# Side-chain swaps in a nanobody against PqqA binding protein

The target was the bacterial PqqA binding protein: MRAEETDVPRLPRGVKLKYDQVRERHVLLAPERAFDIDETAAAVLELVDGQRTCGQIVDALALRFDEKREVIADDVRDMIGDLIARRVIER

The starting nanobody, numbered sequentially rather than by an antibody scheme, was: QLQLVESGGGLVQAGGSLRLSCTASGSTRKMGWFRQGPGKEREFVAYIYHSGVITYYADSVKGRFTISRDNAKNTLYLQMNSLKSEDTAVYYCAAEGSDGSGRTVWGKGTRVTVSS

All the structures and binding outcomes here were predicted by a model, and none was measured.

## Y49V, S51H and Y56R

The first mutant carried Y49V, S51H and Y56R, in and around the binder's CDR2 loop, and it scored far below the start. Binder Y49 had rested against target D75, D78 and M79 and hydrogen-bonded to D82. Binder S51 had hydrogen-bonded to target D75, and binder Y56 had leaned on target D38. The mutant could not be placed reliably, so no single swap could be blamed, and the start remained the current lead.

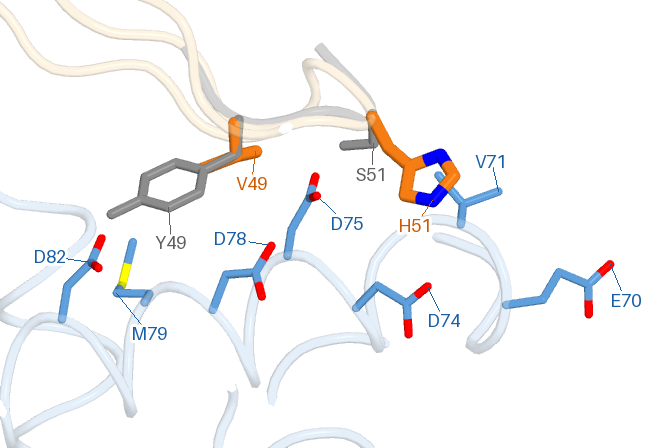
S51H and Y49V laid onto the earlier pose near target D75, D78 and M79, with old side chains gray, new ones orange and target residues blue. Dashes in these pictures mark polar contacts in a single prediction; the text counts only contacts that most of the models share.

## Y56H

With Y56H alone, the modelled interaction got much stronger, and this mutant became the current lead. The histidine sat against target D38, just as the tyrosine had. The difference lay nearby, where binder Y47 now touched that aspartate and hydrogen-bonded to it. In this pose, the smaller ring may have given its neighbor room to approach.

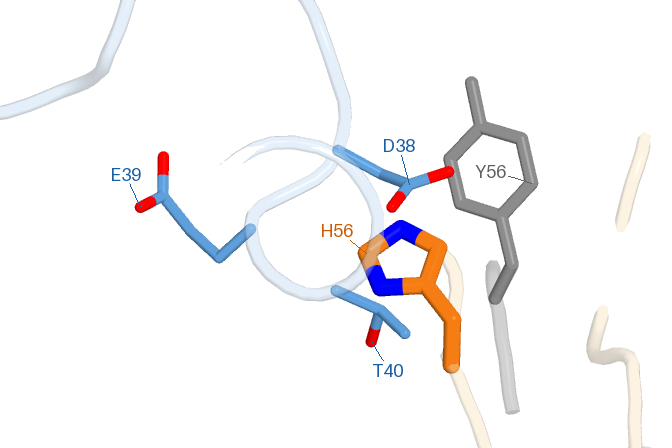
Y56H beside target D38, E39 and T40.

## R29E and K30N

R29E and K30N, both in CDR1, were far inferior to the current lead by the score. Binder R29 and K30 had formed salt bridges with target D78 and D82, respectively. No trustworthy pose emerged, but reversing one positive charge and removing another probably suited this acidic helix poorly.

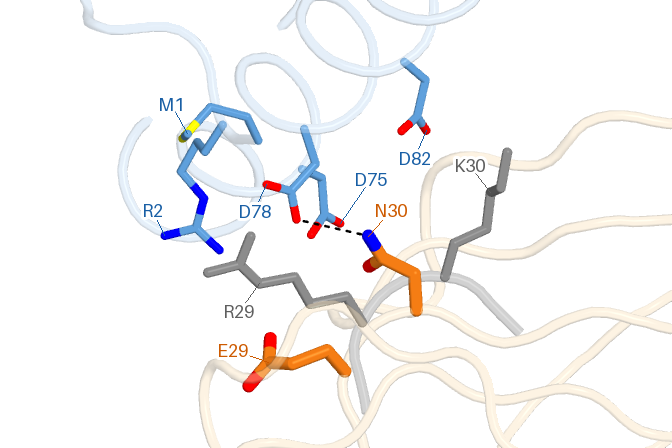
R29E and K30N with target R2, D78 and D82.

## K30S, Y49L and T55I

Next came K30S, Y49L and T55I, which made the modelled interaction much weaker. Binder K30 and Y49 had both engaged target D82, while binder T55 had made a backbone hydrogen bond with target T40. The new pose was uncertain. Serine lacks the charge and leucine the hydroxyl, so losing both partners of target D82 was one plausible cause.

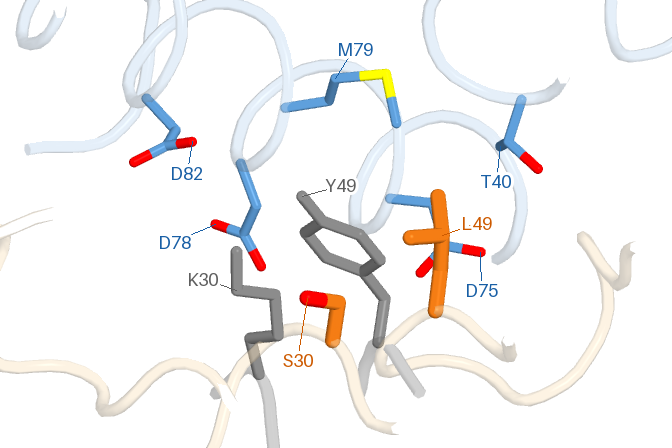
Y49L and K30S with target D75, D78, M79 and D82.

## S51G, T55P and H56Y

The mutant with S51G, T55P and H56Y scored below the current lead. Binder G51 kept the backbone bond to target D75 but had no hydroxyl to offer, and binder P55 lost the backbone bond to target T40. Binder Y56 only grazed target D38, and binder Y47 let go of it. The nanobody shifted and gained bonds to target D74, apparently too little to compensate.

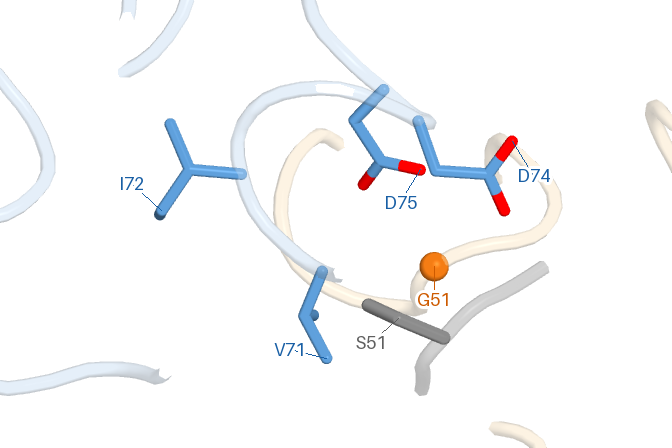
S51G near target V71, I72, D74 and D75.

## S51T, G52Y and G100A

S51T and G52Y, together with G100A in CDR3, scored far below the current lead. Binder S51 had held target V71 and D75, whereas binder G52 and G100 had merely brushed target D75 and M1. There was no dependable pose to inspect. Glycine permits tight backbone turns, so replacing it may have distorted a loop.

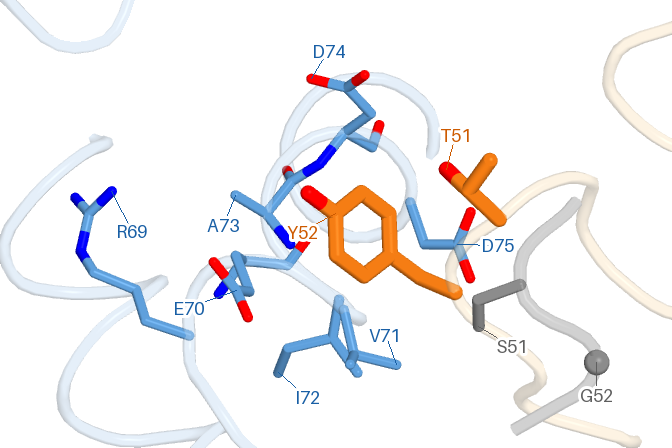
S51T and G52Y laid onto the earlier pose near target V71, I72 and D75.

## V53I and G100A

The modelled interaction got much weaker with V53I and G100A. Binder residue 53 stayed against target E67 and traded target I72 for F65, while binder A100 made no lasting contact. Target D38 lost binder Y47 but gained hydrogen bonds with binder H56 and Y57, and binder D59 came close to the similarly charged target D36. These mixed changes did not clearly explain so large a drop.

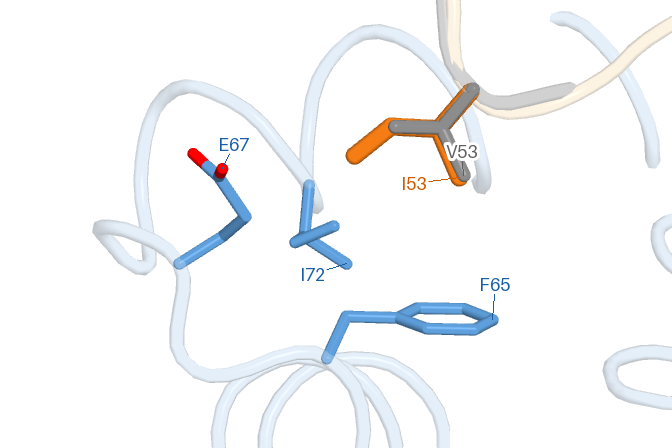
V53I near target F65, E67 and I72, with the old binder laid onto the new pose.

## H50Y and H56N

H50Y with H56N scored about level with the current lead and was not kept. Binder Y50 preserved the backbone hydrogen bond to target D75, a kind of contact that needs no particular side chain. Binder N56 touched and hydrogen-bonded to target D38 without displacing binder Y47. A compact polar residue seemed an adequate stand-in for histidine.

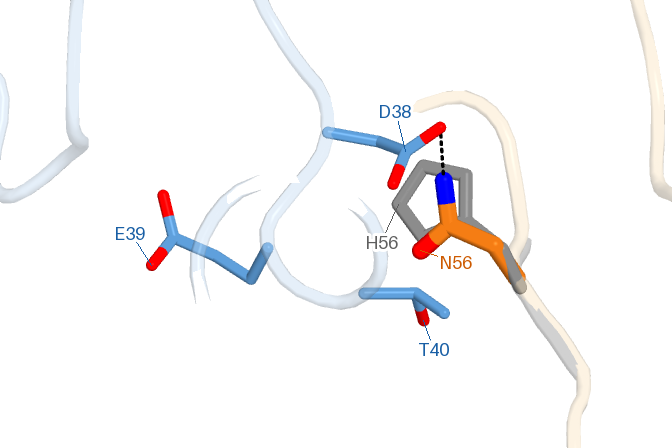
H56N beside target D38, E39 and T40.

## R29Y, Y47Q and G100L

By the score, the combination of R29Y, Y47Q and G100L was far inferior. It removed the arginine that had paired with target D78, the tyrosine that had bonded to target D38 and a flexible glycine. Any of these might have mattered, and the model found no convincing placement to tell them apart.

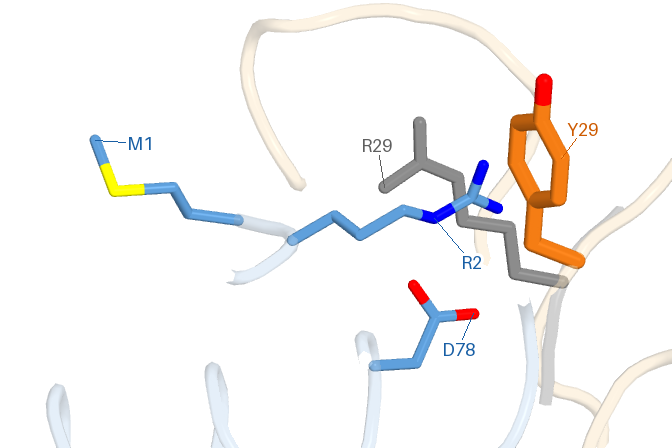
R29Y with target M1, R2 and D78.

## S51R and T55M

S51R and T55M left the modelled interaction about as strong as before, so the current lead stood. Binder R51 lay along target V71, D74 and D75, and in a shifted pose binder R29 and H50 both bonded to target D74. Meanwhile, binder M55 lost the backbone bond to target T40, and binder Y47 left target D38. Gains and losses appeared to cancel.

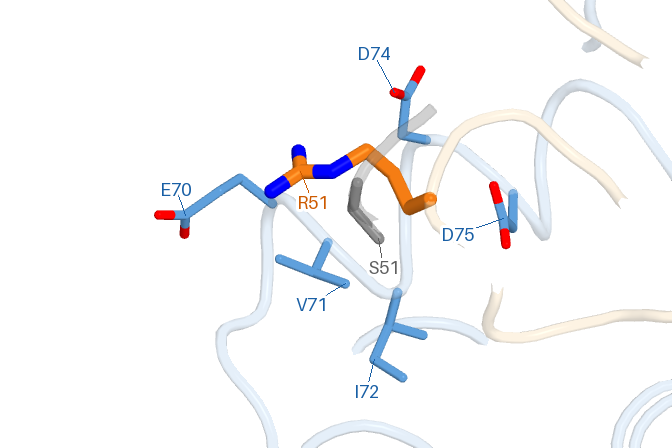
S51R near target V71, D74 and D75.

## R29Q and H56R

The pair R29Q and H56R scored far below the current lead. Binder Q29 hydrogen-bonded to target R2 but gave up the salt bridge with target D78. Binder R56 gained a salt bridge with target D38, yet also approached the positive target R86, and binder Y47 lost its hold. A new charge pair evidently did not guarantee a better design.

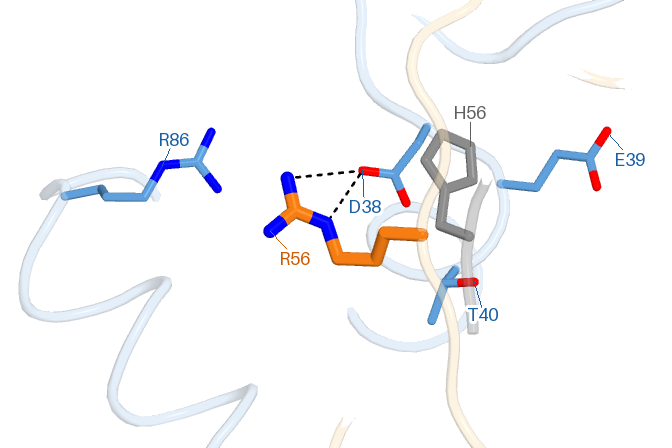
H56R with target D38, T40 and R86.

## K30R, S51W and G100V

K30R, S51W and G100V greatly weakened the modelled interaction. With no settled pose, it was unclear what became of the salt bridge to target D82 or the hydrogen bonds to target D75. Keeping a positive charge at binder position 30 was not enough in this company, perhaps because tryptophan or valine fitted its loop badly.

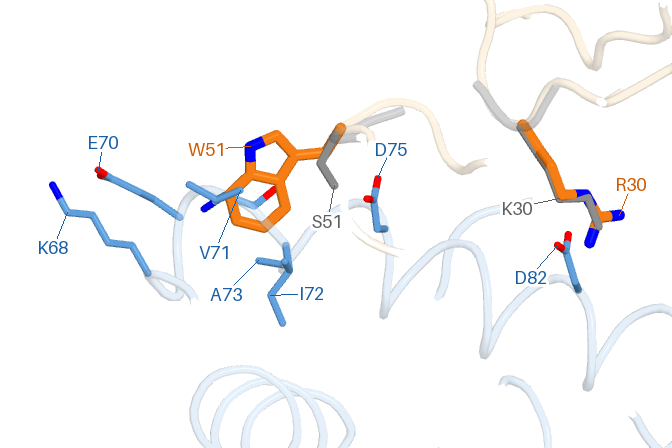
S51W and K30R laid onto the earlier pose near target V71, D75 and D82.

## S51R, V53I and H56Y

The mutant with S51R, V53I and H56Y scored above the current lead and replaced it. The pose shifted, with binder R51 along target V71, D74 and D75, and binder R29 and H50 bonded to target D74. Binder I53 nestled against the hydrophobic target residues F65, V71 and I72, and both it and binder G52 gained backbone bonds to target D75. The restored binder Y56 touched target D38 and A41, while binder Y47 disengaged.

Each swap had appeared before in a mutant that was not kept, so their value seemed to depend on context. The shift may have put isoleucine where its nonpolar bulk was useful.

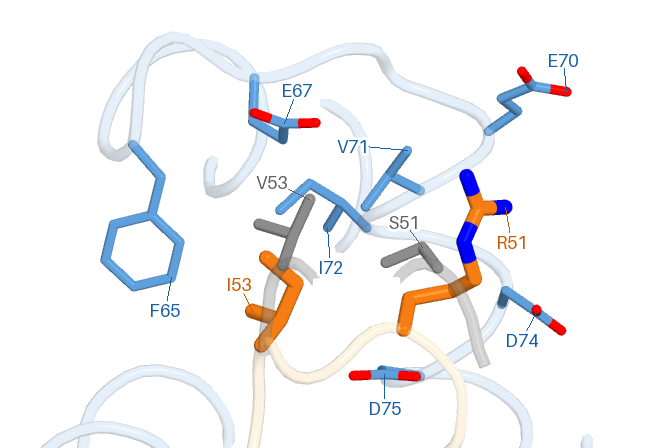
V53I and S51R with target F65, V71, I72, D74 and D75.

## H50R and R51G

H50R and R51G made little difference by the score and were not carried forward. Both positions kept their backbone bonds to target D75, although the histidine's bond to target D74 and the old arginine's packing disappeared. The backbone may have mattered most here, or the relocated positive charge may have compensated.

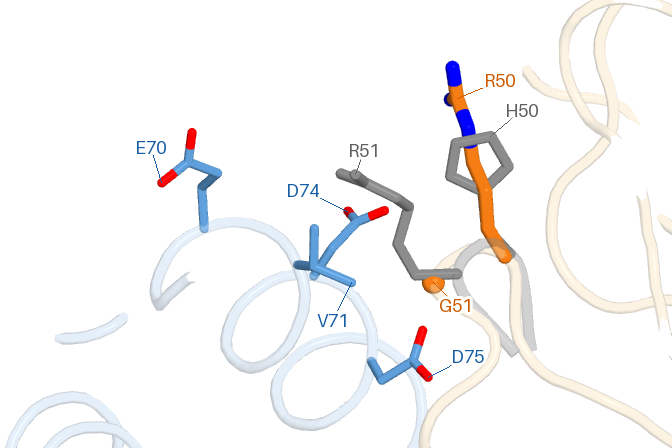
R51G and H50R near target V71, D74 and D75.

## R29N, K30S and R51K

With R29N, K30S and R51K, the mutant fell far below the current lead by the score. The two CDR1 residues had formed salt bridges with target D74, D78 and D82, and the mutant had no reliable pose. Since lysine preserved the charge at binder position 51, neutralizing CDR1 was the likelier cause.

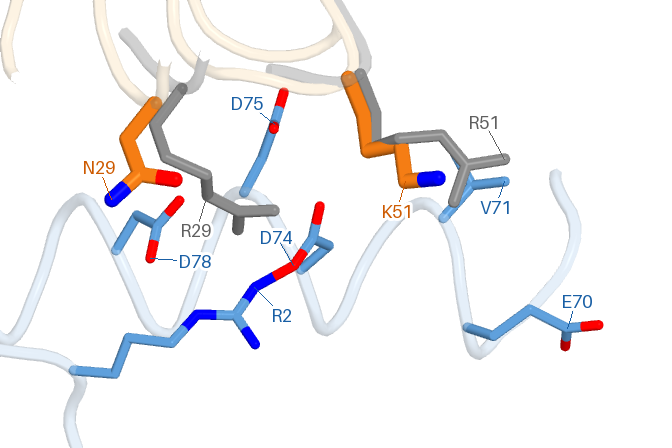
R51K and R29N with target V71, D74, D75 and D78.

## R29Y

R29Y on its own made the modelled interaction weaker. The arginine had bridged target D74 and D78, whereas the tyrosine found no stable partner, and binder H50 also lost its bond to target D74. This isolated swap suggested that the positive charge was worth having, even with target R2 nearby.

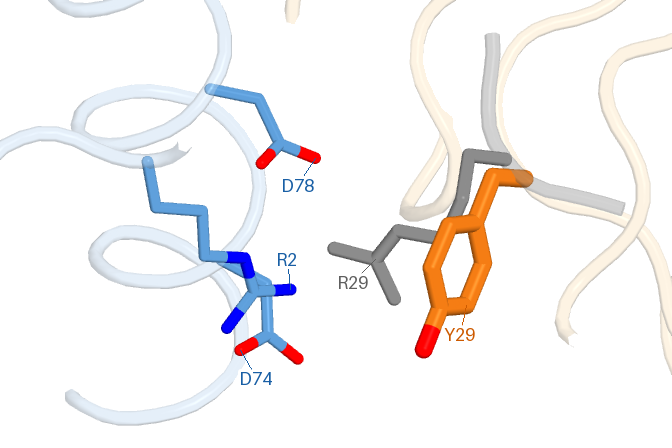
R29Y with target R2, D74 and D78.

## K30L and Y56V

K30L with Y56V was far inferior by the score. Leucine could not replace the lysine's salt bridge to target D82 and made no persistent contact. The short valine scarcely reached target D38 and A41, where the tyrosine had rested. Either loss, or both, could have accounted for the drop.

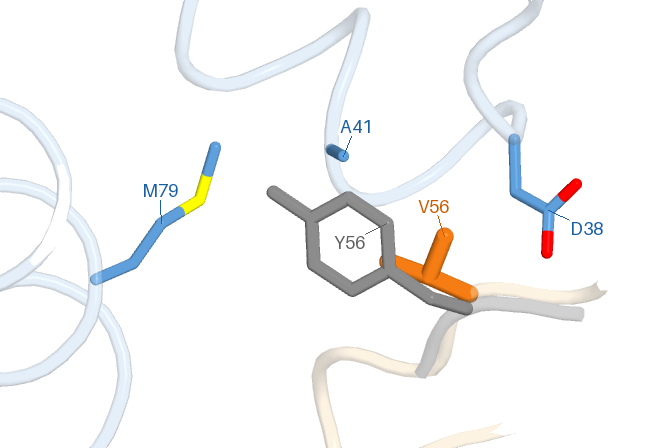
Y56V with target D38, A41 and M79.

## I53F and R103F

The mutant carrying I53F and R103F was superior by the score and became the current lead. Binder F53 lay against target T40, F65, I72 and D75, and gained a backbone bond to target T40 as binder T55 lost its own. Binder Y56 left target A41 and spread onto target R25, D36 and I37. Binder position 103, in CDR3, had no regular contact before or after. The ring at 53 was therefore the likelier contributor, though neither swap was tested alone.

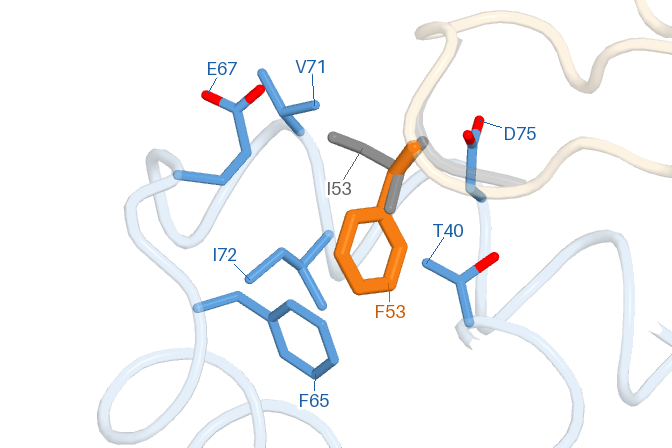
I53F with target T40, F65, I72 and D75.

## What the predictions favor for this target

That mutant was the best overall. It scored far above the start and differed from it by S51R, V53F and R103F: QLQLVESGGGLVQAGGSLRLSCTASGSTRKMGWFRQGPGKEREFVAYIYHRGFITYYADSVKGRFTISRDNAKNTLYLQMNSLKSEDTAVYYCAAEGSDGSGFTVWGKGTRVTVSS

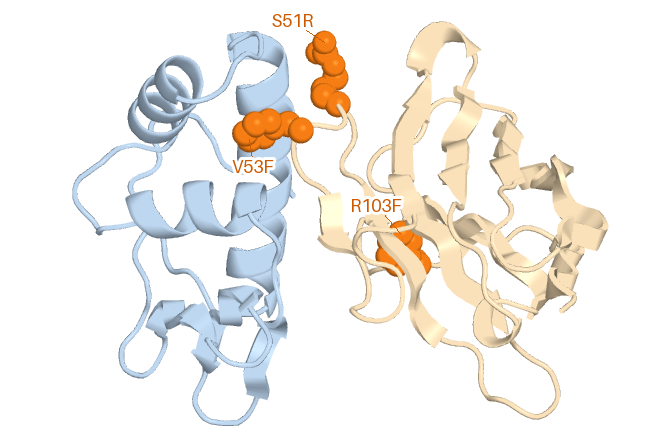
The whole final complex, with the target pale blue, the binder pale orange and side chains that differ from the start as orange spheres.

The predictions favor positive side chains at binder positions 29 and 30, facing target D74, D78 and D82. Alongside them, they favor keeping binder Y49, which packed against target M79 and hydrogen-bonded to target D82.

They also favor a CDR2 shape that lets binder residues 50 to 54 make backbone hydrogen bonds with target D75. Positions 50 and 51 tolerated several side chains. With arginine at 51, position 53 did best as a large hydrophobic residue against target F65 and I72. Binder position 56, facing target D38, depended on the pose: histidine or asparagine suited the earlier one, and tyrosine the later. Beyond it, binder D59 paired with target R23 and R25, and binder K62 with target D38 and E39, although neither was varied.

The predictions argue against stripping positive charge from CDR1. Every mutant that replaced binder K30, Y49, G52 or G100 also scored far lower, but those swaps always came with others, so their individual costs remained uncertain.